The target is an ArsR-family transcriptional regulator from Aminomonas paucivorans, possibly a single domain of the full protein.

Target sequence: MTEPHEPHLDLDTCTDLLKALAHPVRLRMVLALEGGERCACELADLSPCDRTTSSKHLAVLREAGIVEDRREGTRILYSLKLSCVLSMLRCVNRFADPASDPGGCACSLPKEEPQRRKES

Starting design, a 91-residue minibinder: GPDSAAELANLSAKQLLKRLAKTAKKLAKAEDDDEVDRLMRRGIRIARQAIKVGVSKEQAVDAYWDAMEEAGKHPGDSPMSFMLNDVYDAN

Modelled complex:
Amino acid sequence: MTEPHEPHLDLDTCTDLLKALAHPVRLRMVLALEGGERCACELADLSPCDRTTSSKHLAVLREAGIVEDRREGTRILYSLKLSCVLSMLRCVNRFADPASDPGGCACSLPKEEPQRRKES
Amino acid sequence: GPDSAAELANLSAKQLLKRLAKTAKKLAKAEDDDEVDRLMRRGIRIARQAIKVGVSKEQAVDAYWDAMEEAGKHPGDSPMSFMLNDVYDAN
Repeated sequence: MTEPHEPHLDLDTCTDLLKALAHPVRLRMVLALEGGERCACELADLSPCDRTTSSKHLAVLREAGIVEDRREGTRILYSLKLSCVLSMLRCVNRFADPASDPGGCACSLPKEEPQRRKES
Repeated sequence: GPDSAAELANLSAKQLLKRLAKTAKKLAKAEDDDEVDRLMRRGIRIARQAIKVGVSKEQAVDAYWDAMEEAGKHPGDSPMSFMLNDVYDAN
């Protein structure tokens, strides 16, 4: 036993997940699902995208395993399947704007050392 | 051309549901934006005629879901699901 075991990441799966999230419309759809199920029409209305573009965005999220859908009568309802994405997005938002959520997240980043202040 | 208003006017409810299913399968495979636009317009014409001959929203949605599953595609992956709701809800 000469080296510690390094953790393994499935980089292809992680990359596919990150690619699926790398669009502001898809992020908006994911955030809208925080409160529960929403119909496909409600999610499509979150942006000025036409129906074709909205269906492509939902398909990208579904194929990546981030959302799932179910039929209810003649409507399609979406919900989060991979809810940990919300925690990740909140962590990123806190890092980008610490004033909006001064509390830490489960994966808090180390604070940068303060810049040296000139004392007089 | 294919599925013009004149051609569709002669079709039974069963034939219109078959045309809707065929259009759904083609749309699920289409990658070109112009082809998608043409297939969406075709689907709208078929759905409007289906309403005229008494095909219910449930029948049209069922036919669409069955077609997508038969094609190995998820029914939520096509803008046609939005189109069927939009056309039926407007009438």

The target's site spans a helical surface, including A40, C41, R51, T52 and S55, and strands bearing R71 and I76, with T74 in the loop between them. All structures and binding outcomes here came from computation, not experiment. Each variant carried one swap in the binder and was compared with the baseline, the best design up to that point.

## Variant 1: K57L

The predicted interaction with the target was essentially unaffected by K57L. In the binder's fourth helix, K57 lay against target T74, close to the similarly charged R75. Leucine kept the T74 contact and removed the charge, but that brought no clear benefit, so lysine stayed.

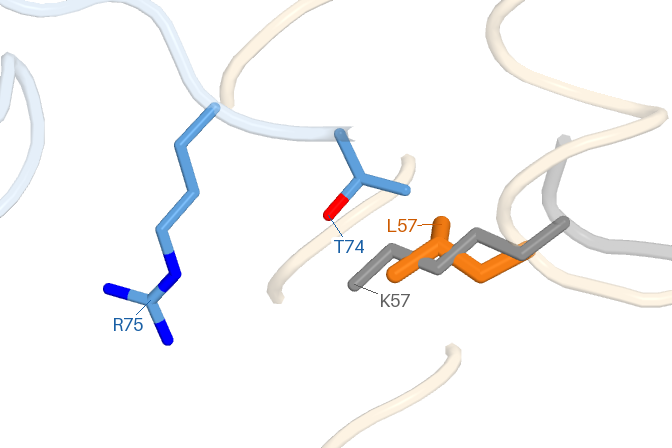
K57L near target T74 and R75, with the old side chain in gray, the new one in orange and target residues in blue. Only one of the repeated predictions is pictured each time, with dashes for its possible hydrogen bonds; the text counts only contacts that most of the models share.

## Variant 2: V61E

The calculations placed V61E far below the baseline. One helical turn along from position 57, valine also rested on target T74. Glutamate yielded no reliable binding pose, perhaps because a charge is costly to bury where a nonpolar group had sat.

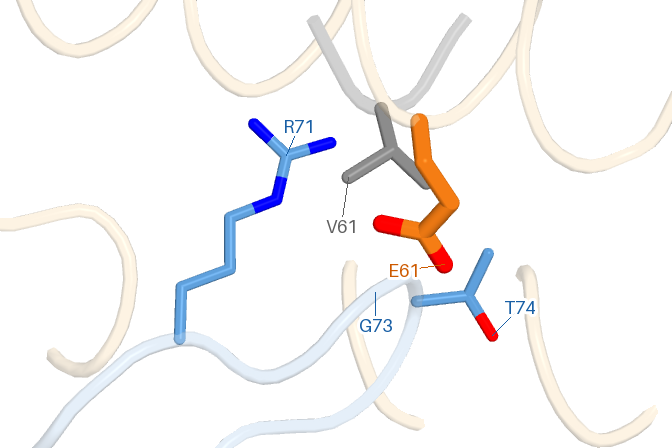
V61E with target R71, G73 and T74.

## Variant 3: D86E

With D86E, the modelled association seemed to hold. In the binder's fifth helix, D86 formed a salt bridge with target R51. The longer glutamate preserved it and also leaned on that arginine, while binder V36 picked up target T52. Either acid apparently served, and aspartate was retained.

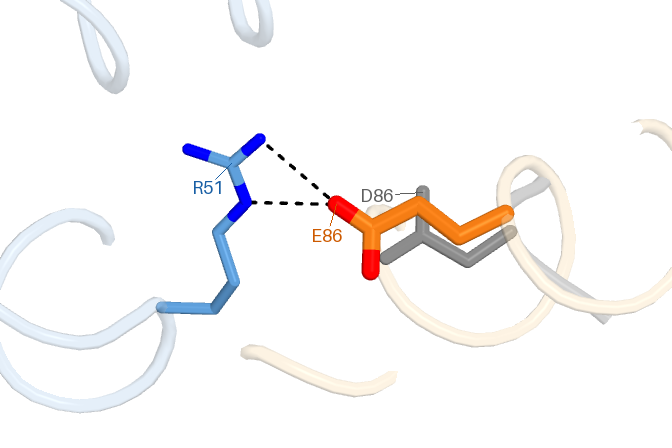
D86E with target R51.

## Variant 4: S78H

S78H was a probable impairment to predicted binding. This binder loop serine only grazed target S55, and with histidine the complex could not be placed confidently. The ring may have crowded the loop, though so faint a contact explains little.

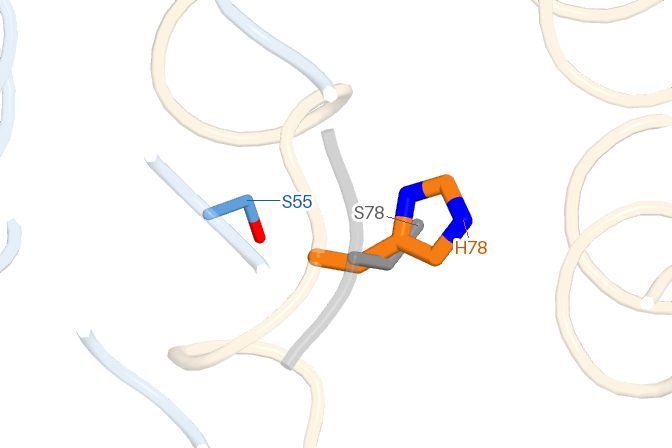
S78H with target S55.

## Variant 5: F82H

With F82H introduced, predicted affinity fell. From the fifth helix, phenylalanine covered target A40, C41, A44, R51 and S55. Histidine gave no dependable pose, suggesting that a polar ring was a poor substitute on a patch lined partly by alanines and cysteine.

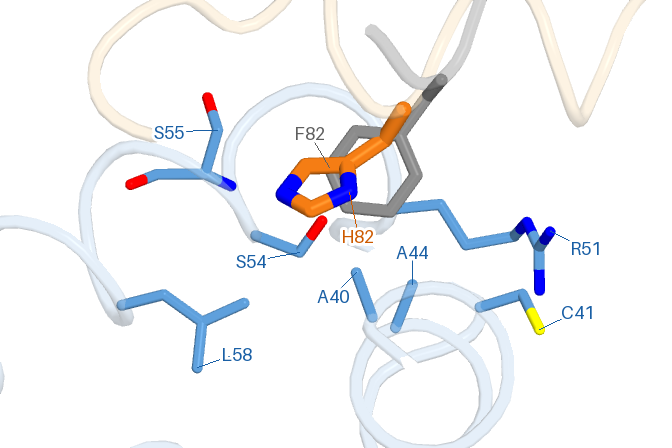
F82H with target A40, C41, A44, R51 and S55.

## Variant 6: G76A

Expected affinity improved with G76A. The binder's loop glycine had merely brushed target S55, I76 and Y78, whereas alanine settled against target I76. The added methyl group plausibly supplied hydrophobic contact and may also have steadied the loop. G76A entered the baseline.

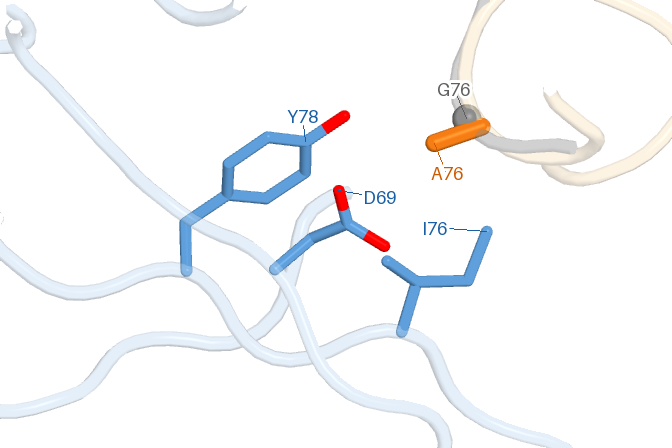
G76A with target D69, I76 and Y78.

## Variant 7: P79E

The modelled interaction suffered with P79E. In the binder's fifth helix, proline sat against target R51, T52 and S55. Glutamate kept only T52 and made no salt bridge with the nearby arginine, so it appeared to give up packing for nothing in return.

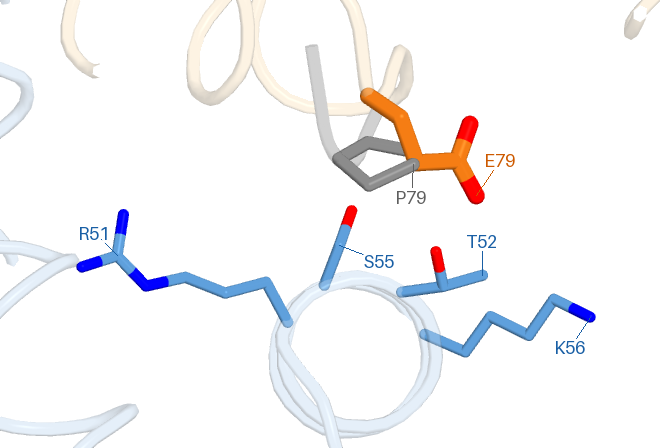
P79E with target R51, T52, S55 and K56.

## Variant 8: P79L

P79L ranked far below the baseline in the predictions. Leucine produced no trustworthy pose in place of proline's fit against target R51, T52 and S55. With both an acidic and a hydrophobic replacement losing ground, proline's compact shape or its restraint on the backbone was probably what counted.

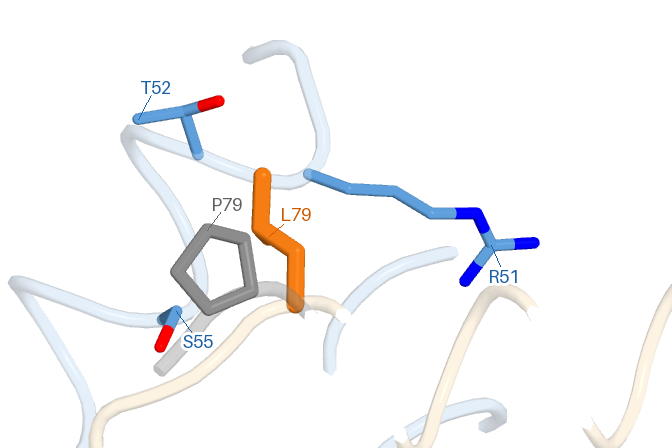
P79L with target R51, T52 and S55.

## Variant 9: N85Q

With N85Q, the computed association appeared unchanged. The fifth-helix asparagine hydrogen-bonded to the backbone of target T74. Glutamine carried the same amide on a longer arm, keeping that bond and reaching target C41. The extra touch made no evident difference, and asparagine remained.

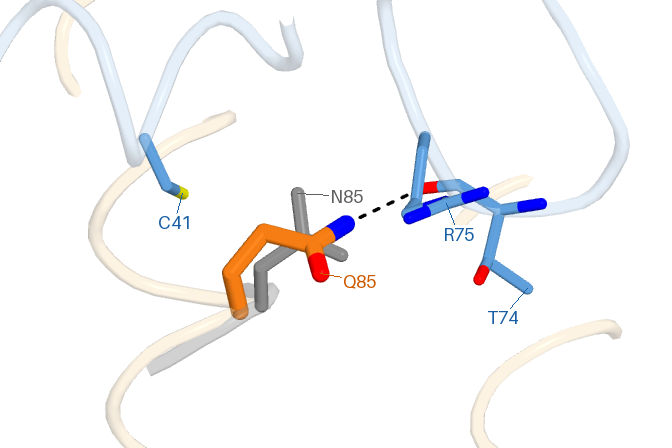
N85Q with target C41, T74 and R75.

## Variant 10: V61Q

V61Q probably impaired binding, according to the model. Glutamine still met target T74, as valine had, so the contacts alone did not explain the decline. Taken with the larger loss for glutamate, it suggested that this spot disfavored flexible polar side chains, especially charged ones.

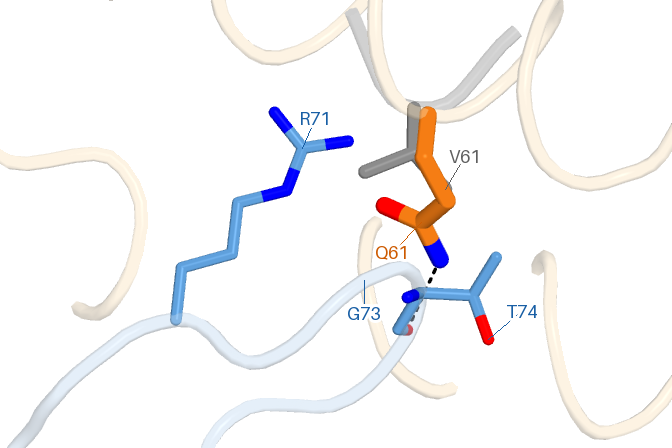
V61Q with target R71, G73 and T74.

## Variant 11: E58Y

Once E58Y was introduced, predicted affinity dropped sharply. The fourth-helix glutamate had rested on target T74, and tyrosine left no convincing pose. A rigid ring may have been hard to accommodate beside the target's loop.

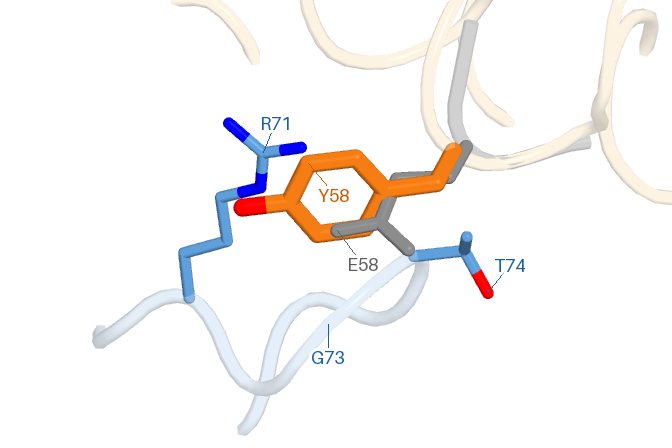
E58Y with target R71, G73 and T74.

## Variant 12: E58R

Expected affinity was about unaltered by E58R. Arginine kept glutamate's contact with target T74, although it brought positive charge near target R71. Tolerance of a charge reversal, but not of tyrosine, implied that flexibility mattered more here than charge. The baseline kept glutamate.

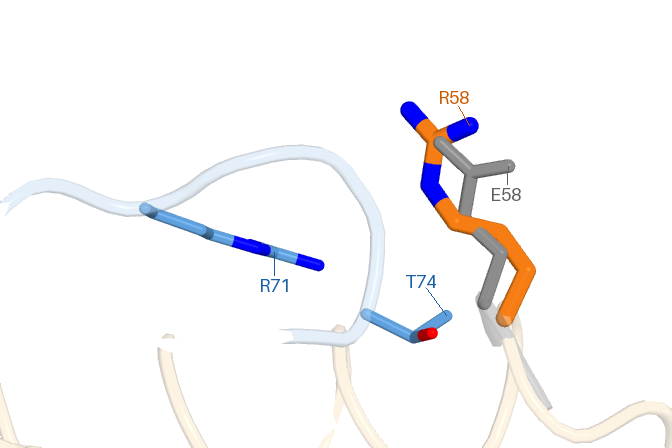
E58R with target R71 and T74.

## Variant 13: K57Y

The predicted interaction suffered badly with K57Y. Lysine had touched target T74, but the tyrosine variant could not be positioned with confidence. Since leucine had been tolerated, the bulky ring was a likelier cause than the missing charge.

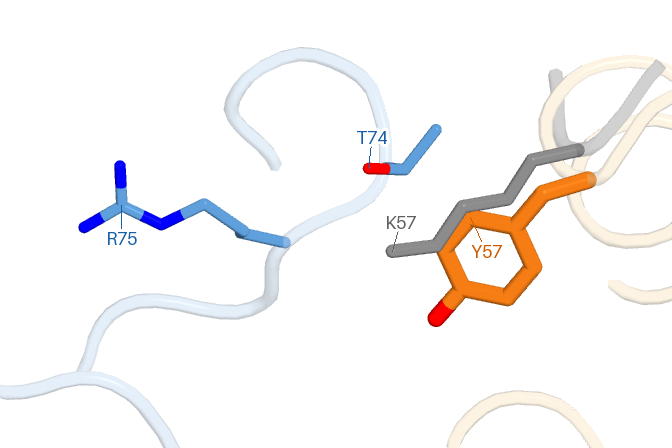
K57Y with target T74 and R75.

## Variant 14: F82M

The calculations put F82M above the baseline. Methionine held on to target A40, C41, R51 and S55, but gave up A44 and L58, which phenylalanine touched in this baseline. Elsewhere, binder H74 gained packing on target D69, and binder N85 gained a hydrogen bond to target T74.

Unlike histidine, methionine kept the position nonpolar, and its flexibility may have let the neighboring parts of the interface seat better. F82M was carried forward alongside G76A.

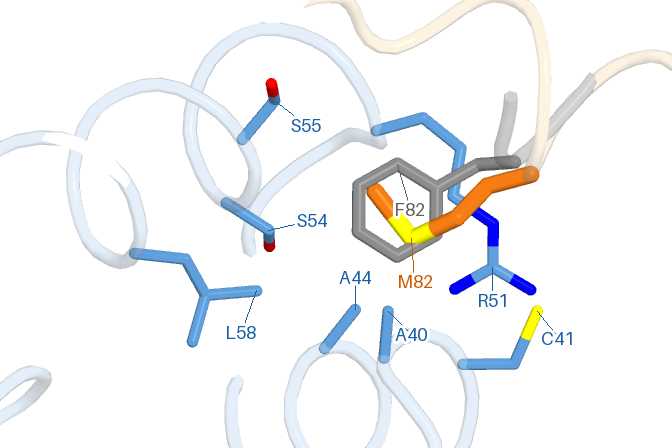
F82M with target A40, C41, A44, R51, S55 and L58.

## Variant 15: V61F

With V61F, the modelled association seemed to improve greatly. Valine had reached only target T74, while phenylalanine spanned R71, T74 and I76. An aromatic face can lie against both an arginine and a hydrophobic side chain, which probably explains why it helped where glutamate and glutamine had hurt.

Other contacts shifted too. Binder M82 gained target A44 and S54, while binder P79 lost target R51. The hydrogen bond from the binder's D77 backbone to target S55 disappeared, as did the one binder N85 had just gained. V61F joined the baseline.

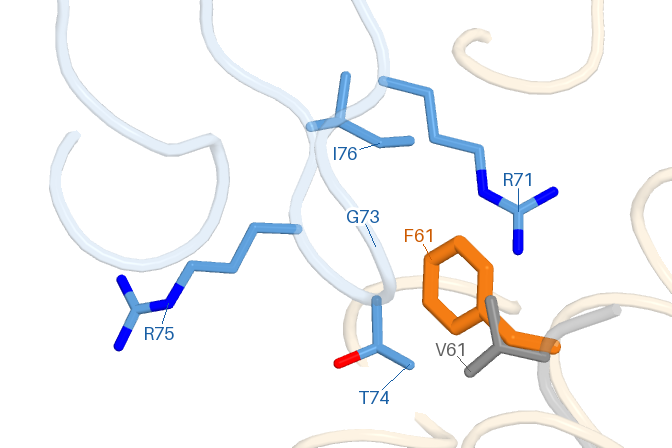
V61F with target R71, T74 and I76.

## Variant 16: F61Y

F61Y was a probable wash in the predictions. Tyrosine maintained the contacts with target R71 and T74 but lost I76. The shared aromatic ring seemed to be the useful feature, with the hydroxyl offering no net gain, so phenylalanine stayed.

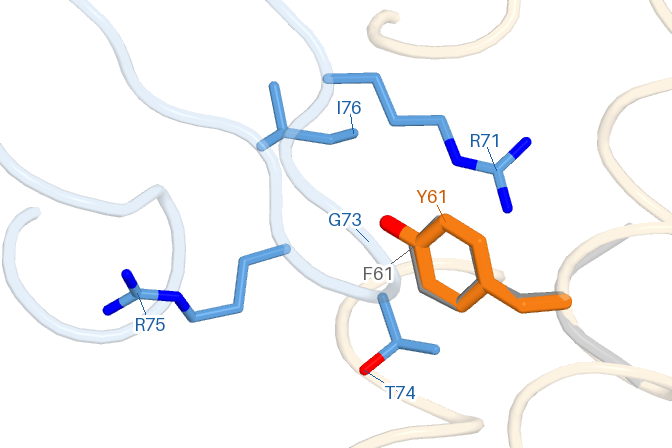
F61Y with target R71, T74 and I76.

## What this target wants from a binder

The best design combined G76A, F82M and V61F. It ranked far above the start in predicted binding, with a confidently modelled interface.

Final sequence: GPDSAAELANLSAKQLLKRLAKTAKKLAKAEDDDEVDRLMRRGIRIARQAIKVGVSKEQAFDAYWDAMEEAGKHPADSPMSMMLNDVYDAN

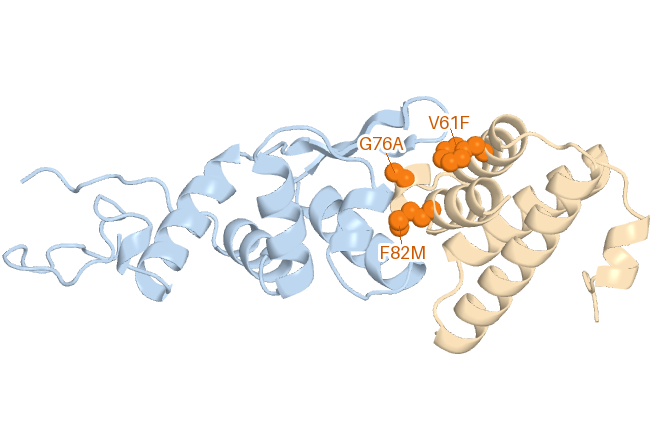
The final complex, with the target in pale blue, the binder in pale orange and the side chains changed from the start as orange spheres.

The predictions favored an aromatic ring at binder position 61, lying on target R71 and T74 near binder W65, which also met R71 and I76. They preferred alanine to glycine at binder 76, against target I76. On the target's helical surface, they favored proline at binder 79 and a flexible, nonpolar methionine at 82.

Polar contacts completed the modelled interface. Either acid at binder 86 paired with target R51, and either amide at 85 bonded to the target's T74 backbone. Binder D33, D62 and D77 formed salt bridges with target K56, R71 and R62 respectively, and binder H74 hydrogen-bonded to target D69, though none of these positions was varied.

The predictions argued against glutamate or glutamine at binder 61, histidine at 78 or 82, and glutamate or leucine at 79. Binder positions 57 and 58 tolerated changes of charge but not tyrosine. Of the three binder positions tested beside target T74, only 61 was predicted to reward a ring.